The target is a DUF7344 domain-containing protein from Halobacteria, and the sequence used here may be just one domain of it. Its binding site is mostly helical, with exposed hydrophobic side chains lying beside charged and polar ones.

Target sequence: MSLLQRFKNTVKHSKRRYSASTPSVPPSVAYDLLSNKRRRHIIVYLVEMEGPITDAGEIADYLASIGDDRKSAYISNIQQQLPRLSEAGVIDYDSRQKTVRPLAPLDAVYSAHRAVERALD

The starting design is a 75-residue minibinder with this sequence: SNDEEIAELQKEMQELKDSMPPALKERLKKSLAAIEEYIEKLLAQGTEEAKEEAIALYKIVISYGEDKIEEFRQQ

A model of the two together, with the target as the first chain:
Amino acid sequence: MSLLQRFKNTVKHSKRRYSASTPSVPPSVAYDLLSNKRRRHIIVYLVEMEGPITDAGEIADYLASIGDDRKSAYISNIQQQLPRLSEAGVIDYDSRQKTVRPLAPLDAVYSAHRAVERALD
Amino acid sequence: SNDEEIAELQKEMQELKDSMPPALKERLKKSLAAIEEYIEKLLAQGTEEAKEEAIALYKIVISYGEDKIEEFRQQ
Repeated sequence: MSLLQRFKNTVKHSKRRYSASTPSVPPSVAYDLLSNKRRRHIIVYLVEMEGPITDAGEIADYLASIGDDRKSAYISNIQQQLPRLSEAGVIDYDSRQKTVRPLAPLDAVYSAHRAVERALD
Repeated sequence: SNDEEIAELQKEMQELKDSMPPALKERLKKSLAAIEEYIEKLLAQGTEEAKEEAIALYKIVISYGEDKIEEFRQQ
């Protein structure tokens, strides 16, 4: 991917985010959220998706597209992963509608994820 | 206790490295050494807060390392 394409992708994602004054997430919480493979992929999807809202089904479709088992992923999302992300304050999860809205602190978790990827590349 | 958890994670870290295919282990050698050096500096501070950060970093490195092994074997 060229530098220009990375810049365009960064600008595209930043249109959904609030200013730098947005509350951060404690480092220990961010690391805990990143310690699970499926949850890492959910975080990446939520930051990189277009639009302000998605649902557990679309997230499961994404996870399946990258090699996960869709049924297991969907059950895990609604029972464990989305509630855990919501409790940490990084998403708004409506468990009745199964809808998910990323919140601004998620960007801090995503930044931590990219730092770990760079350290281990 | 944090000390007990750190000792267990150090074992898991060594097991992770021992399970890496040799080519992958060589590729990640500098990165893993740098991360482990940072963790050692945290532990040298001796505070419970630094120990908690070290625990969290061990867990991340082990989890990402397991992903790297799986990706490598899928090639």

The site takes in the target's N-terminal helix (L3, L4, F7, K8), the stretch from P27 to R40, and the C-terminal end from H113 to D121. The binder meets it with its second and third helices. All structures and binding outcomes here are predictions, with no experimental measurements behind them. Each variant is compared with the parent sequence, meaning the best design up to that point.

## I35T and A56I

The binder with I35T and A56I is predicted to be comparable to the parent sequence. In binder helix 2, I35 packs against target L120, whereas the smaller, more polar T35 only grazes target L4. In helix 3, position 56 rests on target Y31 as either alanine or isoleucine.

Elsewhere, binder Y38 and E53 form a hydrogen bond and a salt bridge, respectively, with target K8, and binder I60 trades target V116 for S35. Binder S31 loses its hydrogen bond to the target A119 backbone, and binder L57 leaves target Y31. The gains and losses may simply cancel. Neither edit is kept.

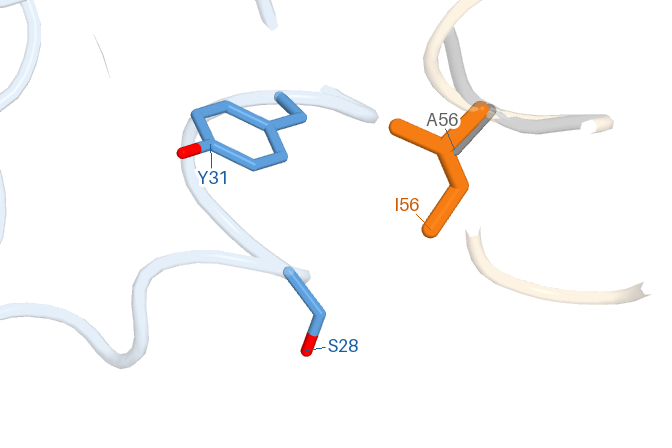
A56I near target S28 and Y31, with the old binder laid onto the new pose; in the close-ups the old side chain is gray, the new one orange and target residues blue. Dashes in these pictures mark polar contacts in a single prediction; the text counts only contacts that most of the models share.

## L57Y and Y64W

The variant with L57Y and Y64W is predicted to underperform the parent sequence by a wide margin. Both positions lie in binder helix 3. In the parent, L57 leans on target Y31, while Y64 packs against target R40, H113, V116 and L120 and hydrogen-bonds to H113.

The variant has no reliable pose, so its contacts cannot be read. Both replacements are bulkier and could crowd the interface, but their effects cannot be separated. Both are dropped.

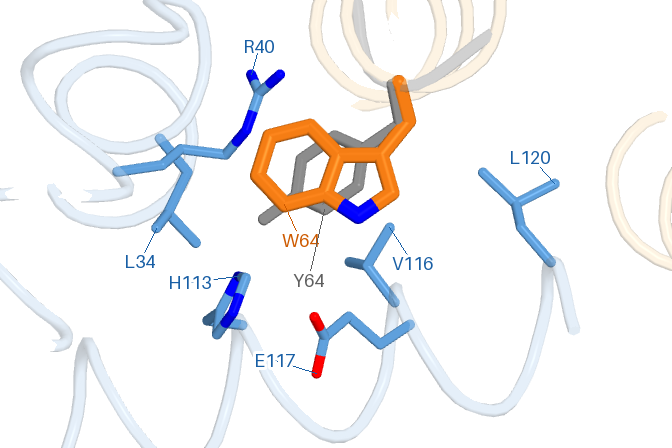
Y64W among target R40, H113, V116 and L120, with the variant laid onto the earlier design's pose.

## E53L and A56I

With E53L and A56I applied, predicted binding is enhanced. Binder E53, in helix 3, lies against target Y31, but L53 has no lasting contact with the target. One turn along, I56 keeps alanine's contact with Y31 and extends to target S28. Binder I60 picks up target S35, while binder L57 slips off Y31.

Removing a carboxylate from beside an aromatic ring may help, as may the added nonpolar surface. A56I also appears in the first variant without a net gain, but with a different partner, so neither edit can take sole credit. Both are carried forward in the new parent sequence.

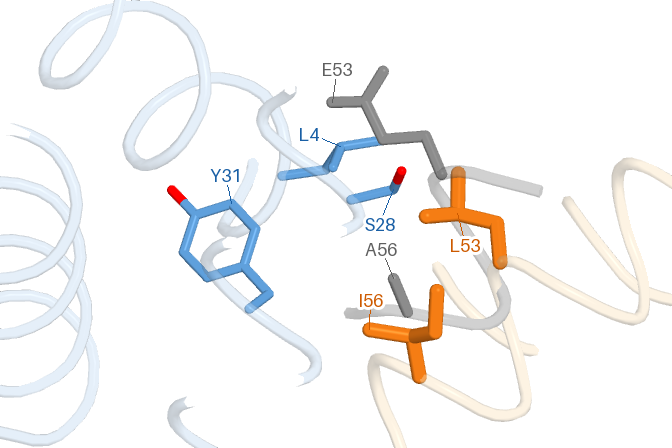
E53L and A56I, shown with target L4, S28 and Y31.

## R27G and I60Y

Together, R27G and I60Y are expected to make the binder bind worse. Binder R27, in helix 2, forms a salt bridge with target D121. Glycine gives this up, barely reaches target L120 and generally stabilizes a helix poorly. In helix 3, Y60 keeps isoleucine's packing on target Y31, L34, S35 and V116 and adds a hydrogen bond to H113.

The pose shifts. Binder S31, L53 and I56 gain contacts with the target L120 backbone, S28 and D32, respectively, but binder Y64 loses its hydrogen bond to H113 and binder S63 stops packing on S35. The new tyrosine may be competing with Y64, though the glycine could equally be responsible. The parent stays unchanged.

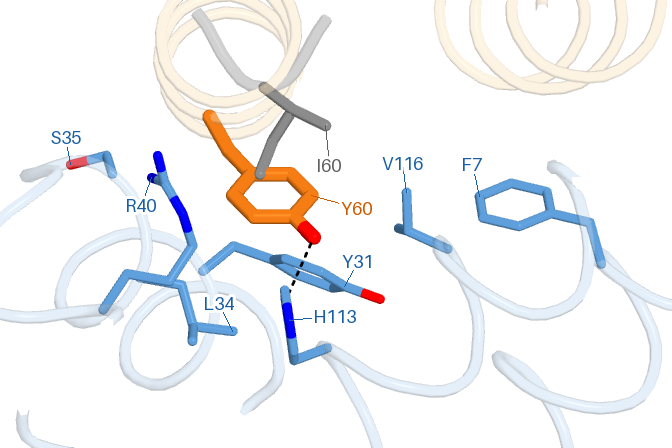
I60Y, shown with target Y31, L34, S35, H113 and V116.

## D67P

The binder with D67P is predicted to bind far more weakly than the parent sequence. D67, in binder helix 3, faces a basic patch on the target: it packs on K37, forms salt bridges with K37 and R40, and hydrogen-bonds to H41. Proline retains only a glancing contact with K37.

Binder I56 gains target D32, but binder I60 and S63 lose their packing on target V116 and S35. Proline removes the negative charge and lacks the backbone NH that a helix relies on, and both probably matter. The edit is discarded.

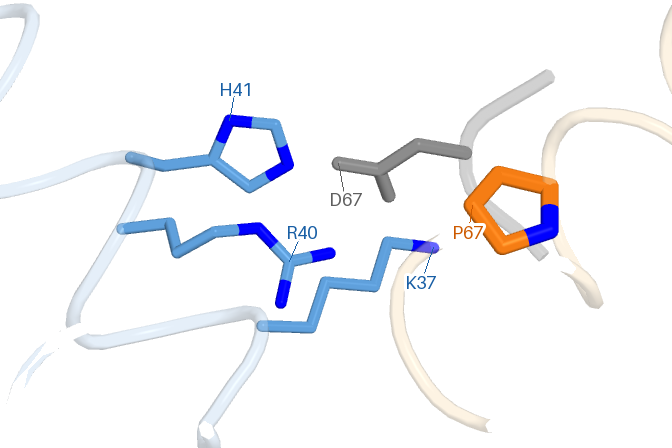
D67P beside target K37, R40 and H41.

## Y64Q

In the prediction, the Y64Q variant falls far short of the parent sequence. Binder Y64 bridges two parts of the target, R40 on one helix and H113, V116 and L120 on another. With glutamine, no dependable pose emerges. Its amide can form hydrogen bonds, but presumably cannot replace the broad packing face of a ring. Tyrosine stays.

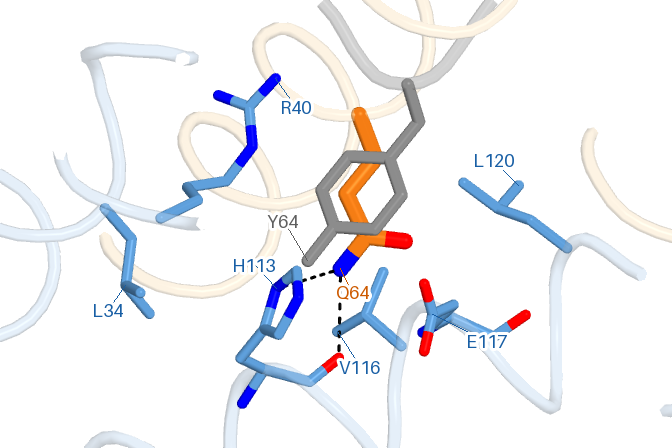
Y64Q, shown with target R40, H113, V116 and L120.

## Y64M

With Y64M applied, modelled binding is sharply reduced. Methionine could in principle cover target V116 and L120, but it is flexible and has no hydroxyl to offer target H113. The binder cannot be placed with confidence, which suggests that hydrophobicity alone is not enough here. The edit is not kept.

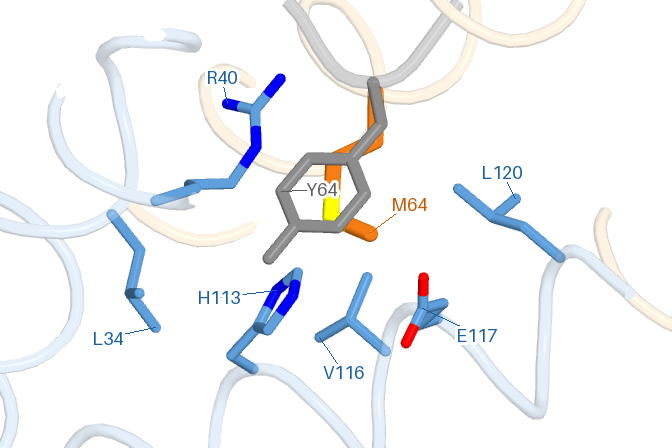
Y64M in the surroundings of target R40, H113, V116 and L120.

## Y64S

Y64S is computed to make the binder bind much worse, and it leaves the pose uncertain. Serine keeps a hydroxyl, but holds it close to the binder's backbone, probably out of reach of target H113. It would also leave empty the space that the ring fills against target R40, V116 and L120. The parent is retained.

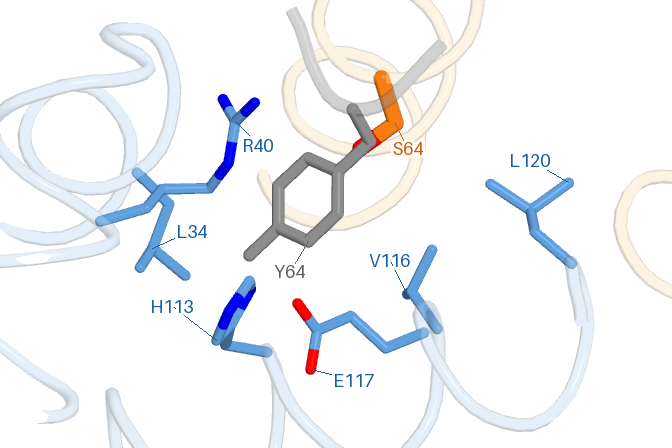
Y64S facing target R40, H113, V116 and L120.

## Y64N

The binder with Y64N is predicted to be far weaker than the parent sequence. Again there is no trustworthy pose. Asparagine is short and polar, a poor match for target V116 and L120. Taken together, the single edits at binder position 64 suggest that the site needs tyrosine's combination of a flat ring and a hydrogen-bonding tip. Y64 remains.

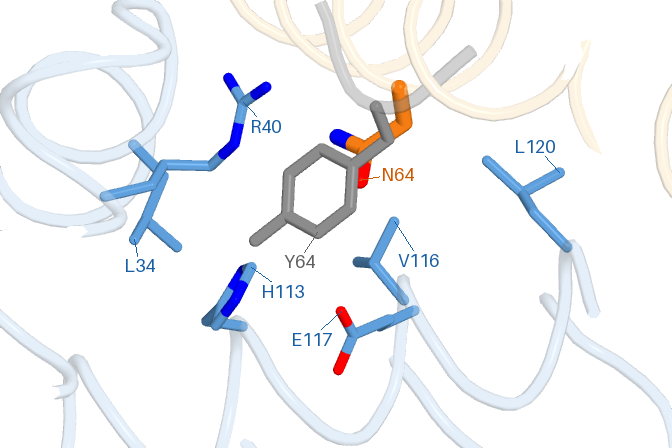
Y64N, drawn with target R40, H113, V116 and L120.

## Y38K and D67L

The variant with Y38K and D67L is expected to trail the parent sequence badly. Binder Y38, in helix 2, has no persistent target contact in the parent, whereas D67 engages target K37, R40 and H41. No convincing pose is found for the variant.

Leucine cannot pair with those basic side chains, which makes it the likelier cause, but a lysine at position 38 may contribute too. Neither edit goes forward.

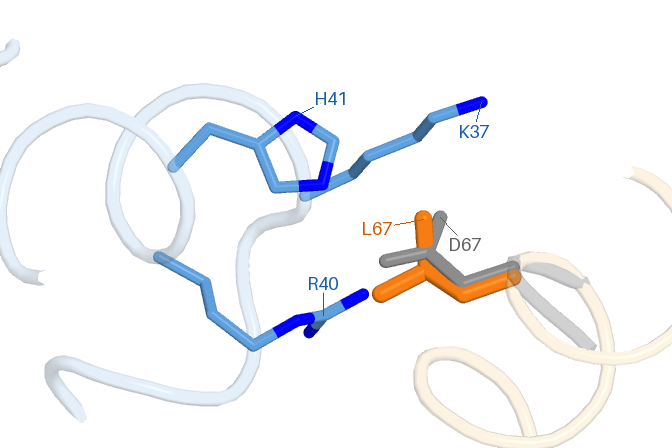
D67L near target K37, R40 and H41, with the variant laid onto the earlier design's pose.

## D67N

With D67N applied, predicted binding drops steeply. Binder N67 still packs on target K37, but the salt bridges to K37 and R40 and the hydrogen bond to H41 are gone. Asparagine has nearly the same size and shape as aspartate, so this comparison points to the negative charge as what the patch needs. Aspartate is kept.

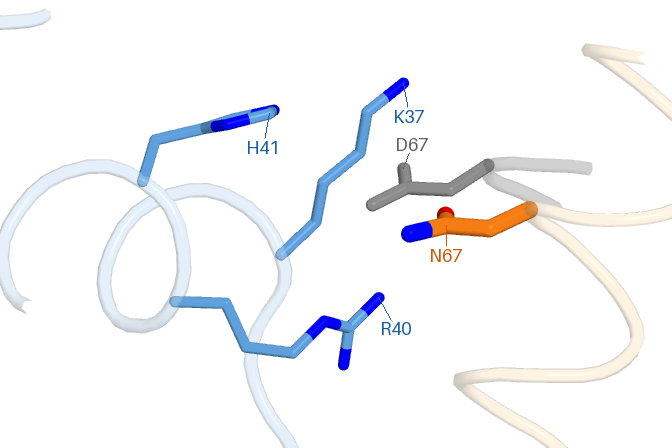
D67N, shown with target K37, R40 and H41.

## I60A

I60A is predicted to make the binder bind better. In the middle of binder helix 3, I60 packs against target Y31, L34, S35 and V116, while alanine only brushes Y31 and S35. Its neighbours make up ground: binder L53 reaches target S28, I56 reaches D32, and L57 returns to Y31. Binder D67 loses its salt bridge to target K37 but keeps the one to R40.

A plausible reading is that isoleucine props the helix away from the target and alanine lets it settle. A side chain with many contacts is not necessarily the best fit. I60A joins the parent sequence.

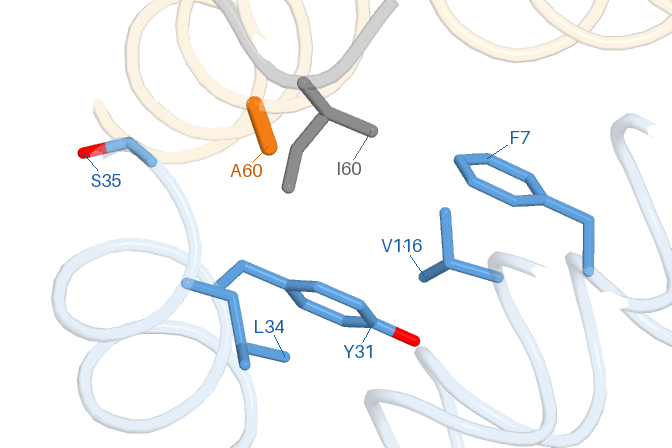
I60A, shown with target F7, Y31, L34, S35 and V116.

## D67K

The binder with D67K is predicted to be much weaker than the parent sequence. In this parent, binder D67 packs on target K37 and pairs with R40. Lysine brings a positive charge to that already positive patch, and the pose can no longer be assigned reliably. Repulsion is a likely factor, although the neutral replacements suggest that losing the acid is costly by itself. The edit is set aside.

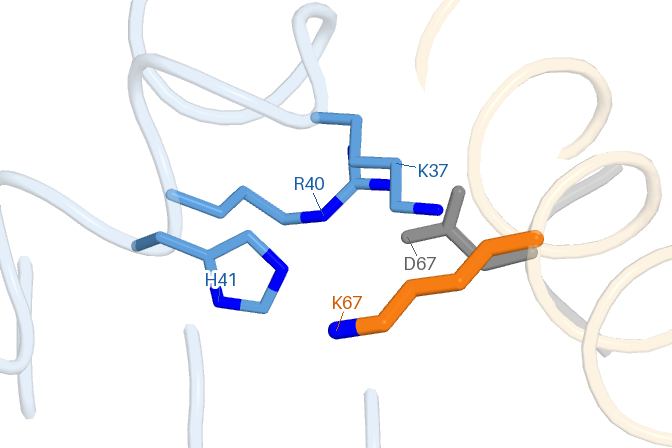
D67K beside target K37, R40 and H41, with the variant laid onto the earlier design's pose.

## I56A

The I56A variant is predicted to outbind the parent sequence by a large margin. The edit restores the starting residue, and alanine touches the same target residues as isoleucine: S28, Y31 and D32. Binder L53 now also packs on target P27 and Y31, and binder E37, in helix 2, meets target L4.

With alanine already at position 60, a second small side chain on this face probably lets the helices sit closer. The earlier gain that included A56I came alongside I60, so the preference may depend on the neighbours. I56A is carried forward.

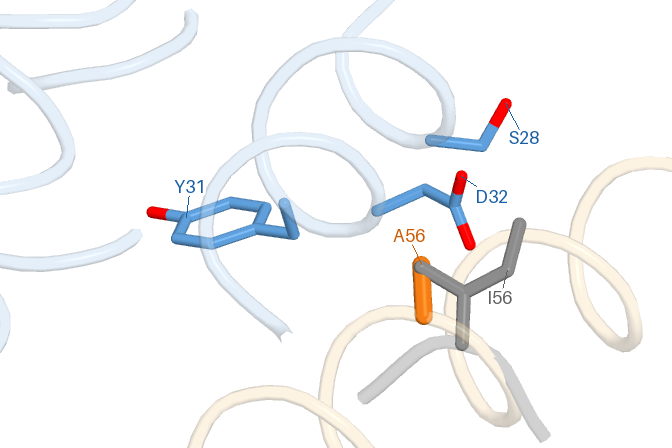
I56A against target S28, Y31 and D32.

## S31A

With S31A applied, binding is expected to stay about the same. Binder S31, in helix 2, hydrogen-bonds to the backbone of target A119. Alanine cannot, and makes only faint contact with target L3, A119 and L120. Binder I35 also loses its packing on L120. The hydrogen bond seems dispensable, perhaps because water can substitute for it at the edge of the interface. The parent keeps its serine.

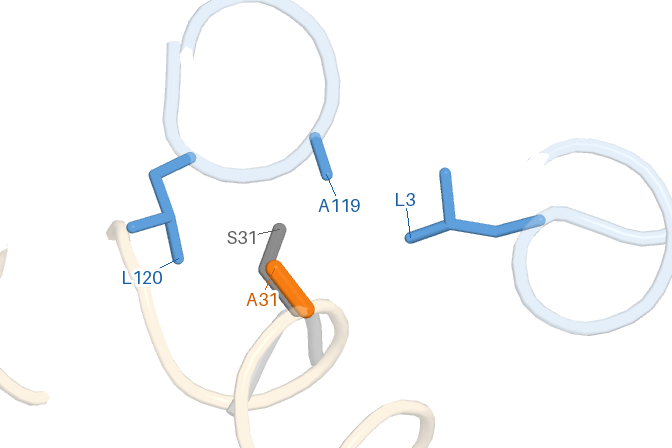
S31A near target L3, A119 and L120.

## A56L

A56L is modelled as making the binder bind far worse. Leucine still touches target S28 and D32 but loses alanine's contact with Y31. Binder A60 comes off target L34, and binder E37 comes off target L4. As with isoleucine next to A60, the extra bulk probably holds the binder away from the surface. Alanine stays.

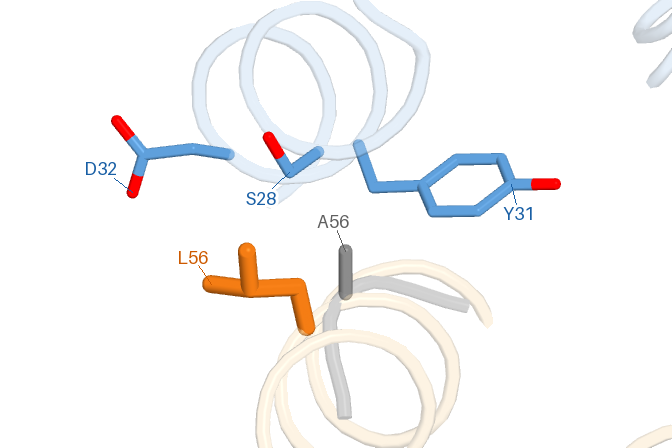
A56L, shown with target S28, Y31 and D32.

## Final design and target preferences

The best design overall is the parent produced by I56A: SNDEEIAELQKEMQELKDSMPPALKERLKKSLAAIEEYIEKLLAQGTEEAKELAIALYKAVISYGEDKIEEFRQQ

It differs from the start only by E53L and I60A. It is predicted to bind far better than the starting design, and its modelled interface is confident.

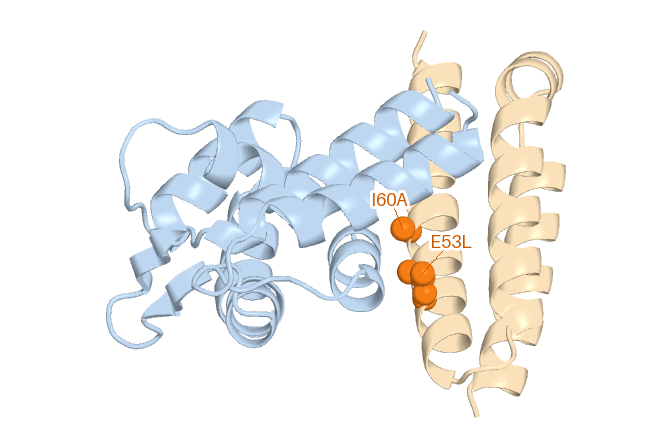
The whole final complex, with the target in pale blue, the binder in pale orange and the side chains that differ from the start as orange spheres.

The predictions favor a binder whose third helix carries two anchors. One is tyrosine at position 64, packed against target R40, H113, V116 and L120 and hydrogen-bonded to H113. The other is aspartate at position 67, paired with target R40 and lying against K37. Nearby, binder S63 hydrogen-bonds to target R40 and the S35 backbone, and binder E70 pairs with K37.

Along the target's S28 to S35 stretch, the predictions favor alanine at binder positions 56 and 60, with L53 and L57 packing on target Y31. Helix 2 adds hydrophobic cover, placing binder L28, L32 and I35 on target L120 and binder Y38 on target L4 and K8, while position 31 accepts serine or alanine. The predictions argue against nonaromatic replacements for Y64, a neutral or positive residue at position 67, and bulk at positions 56 and 60, where the helix appears to need a close approach.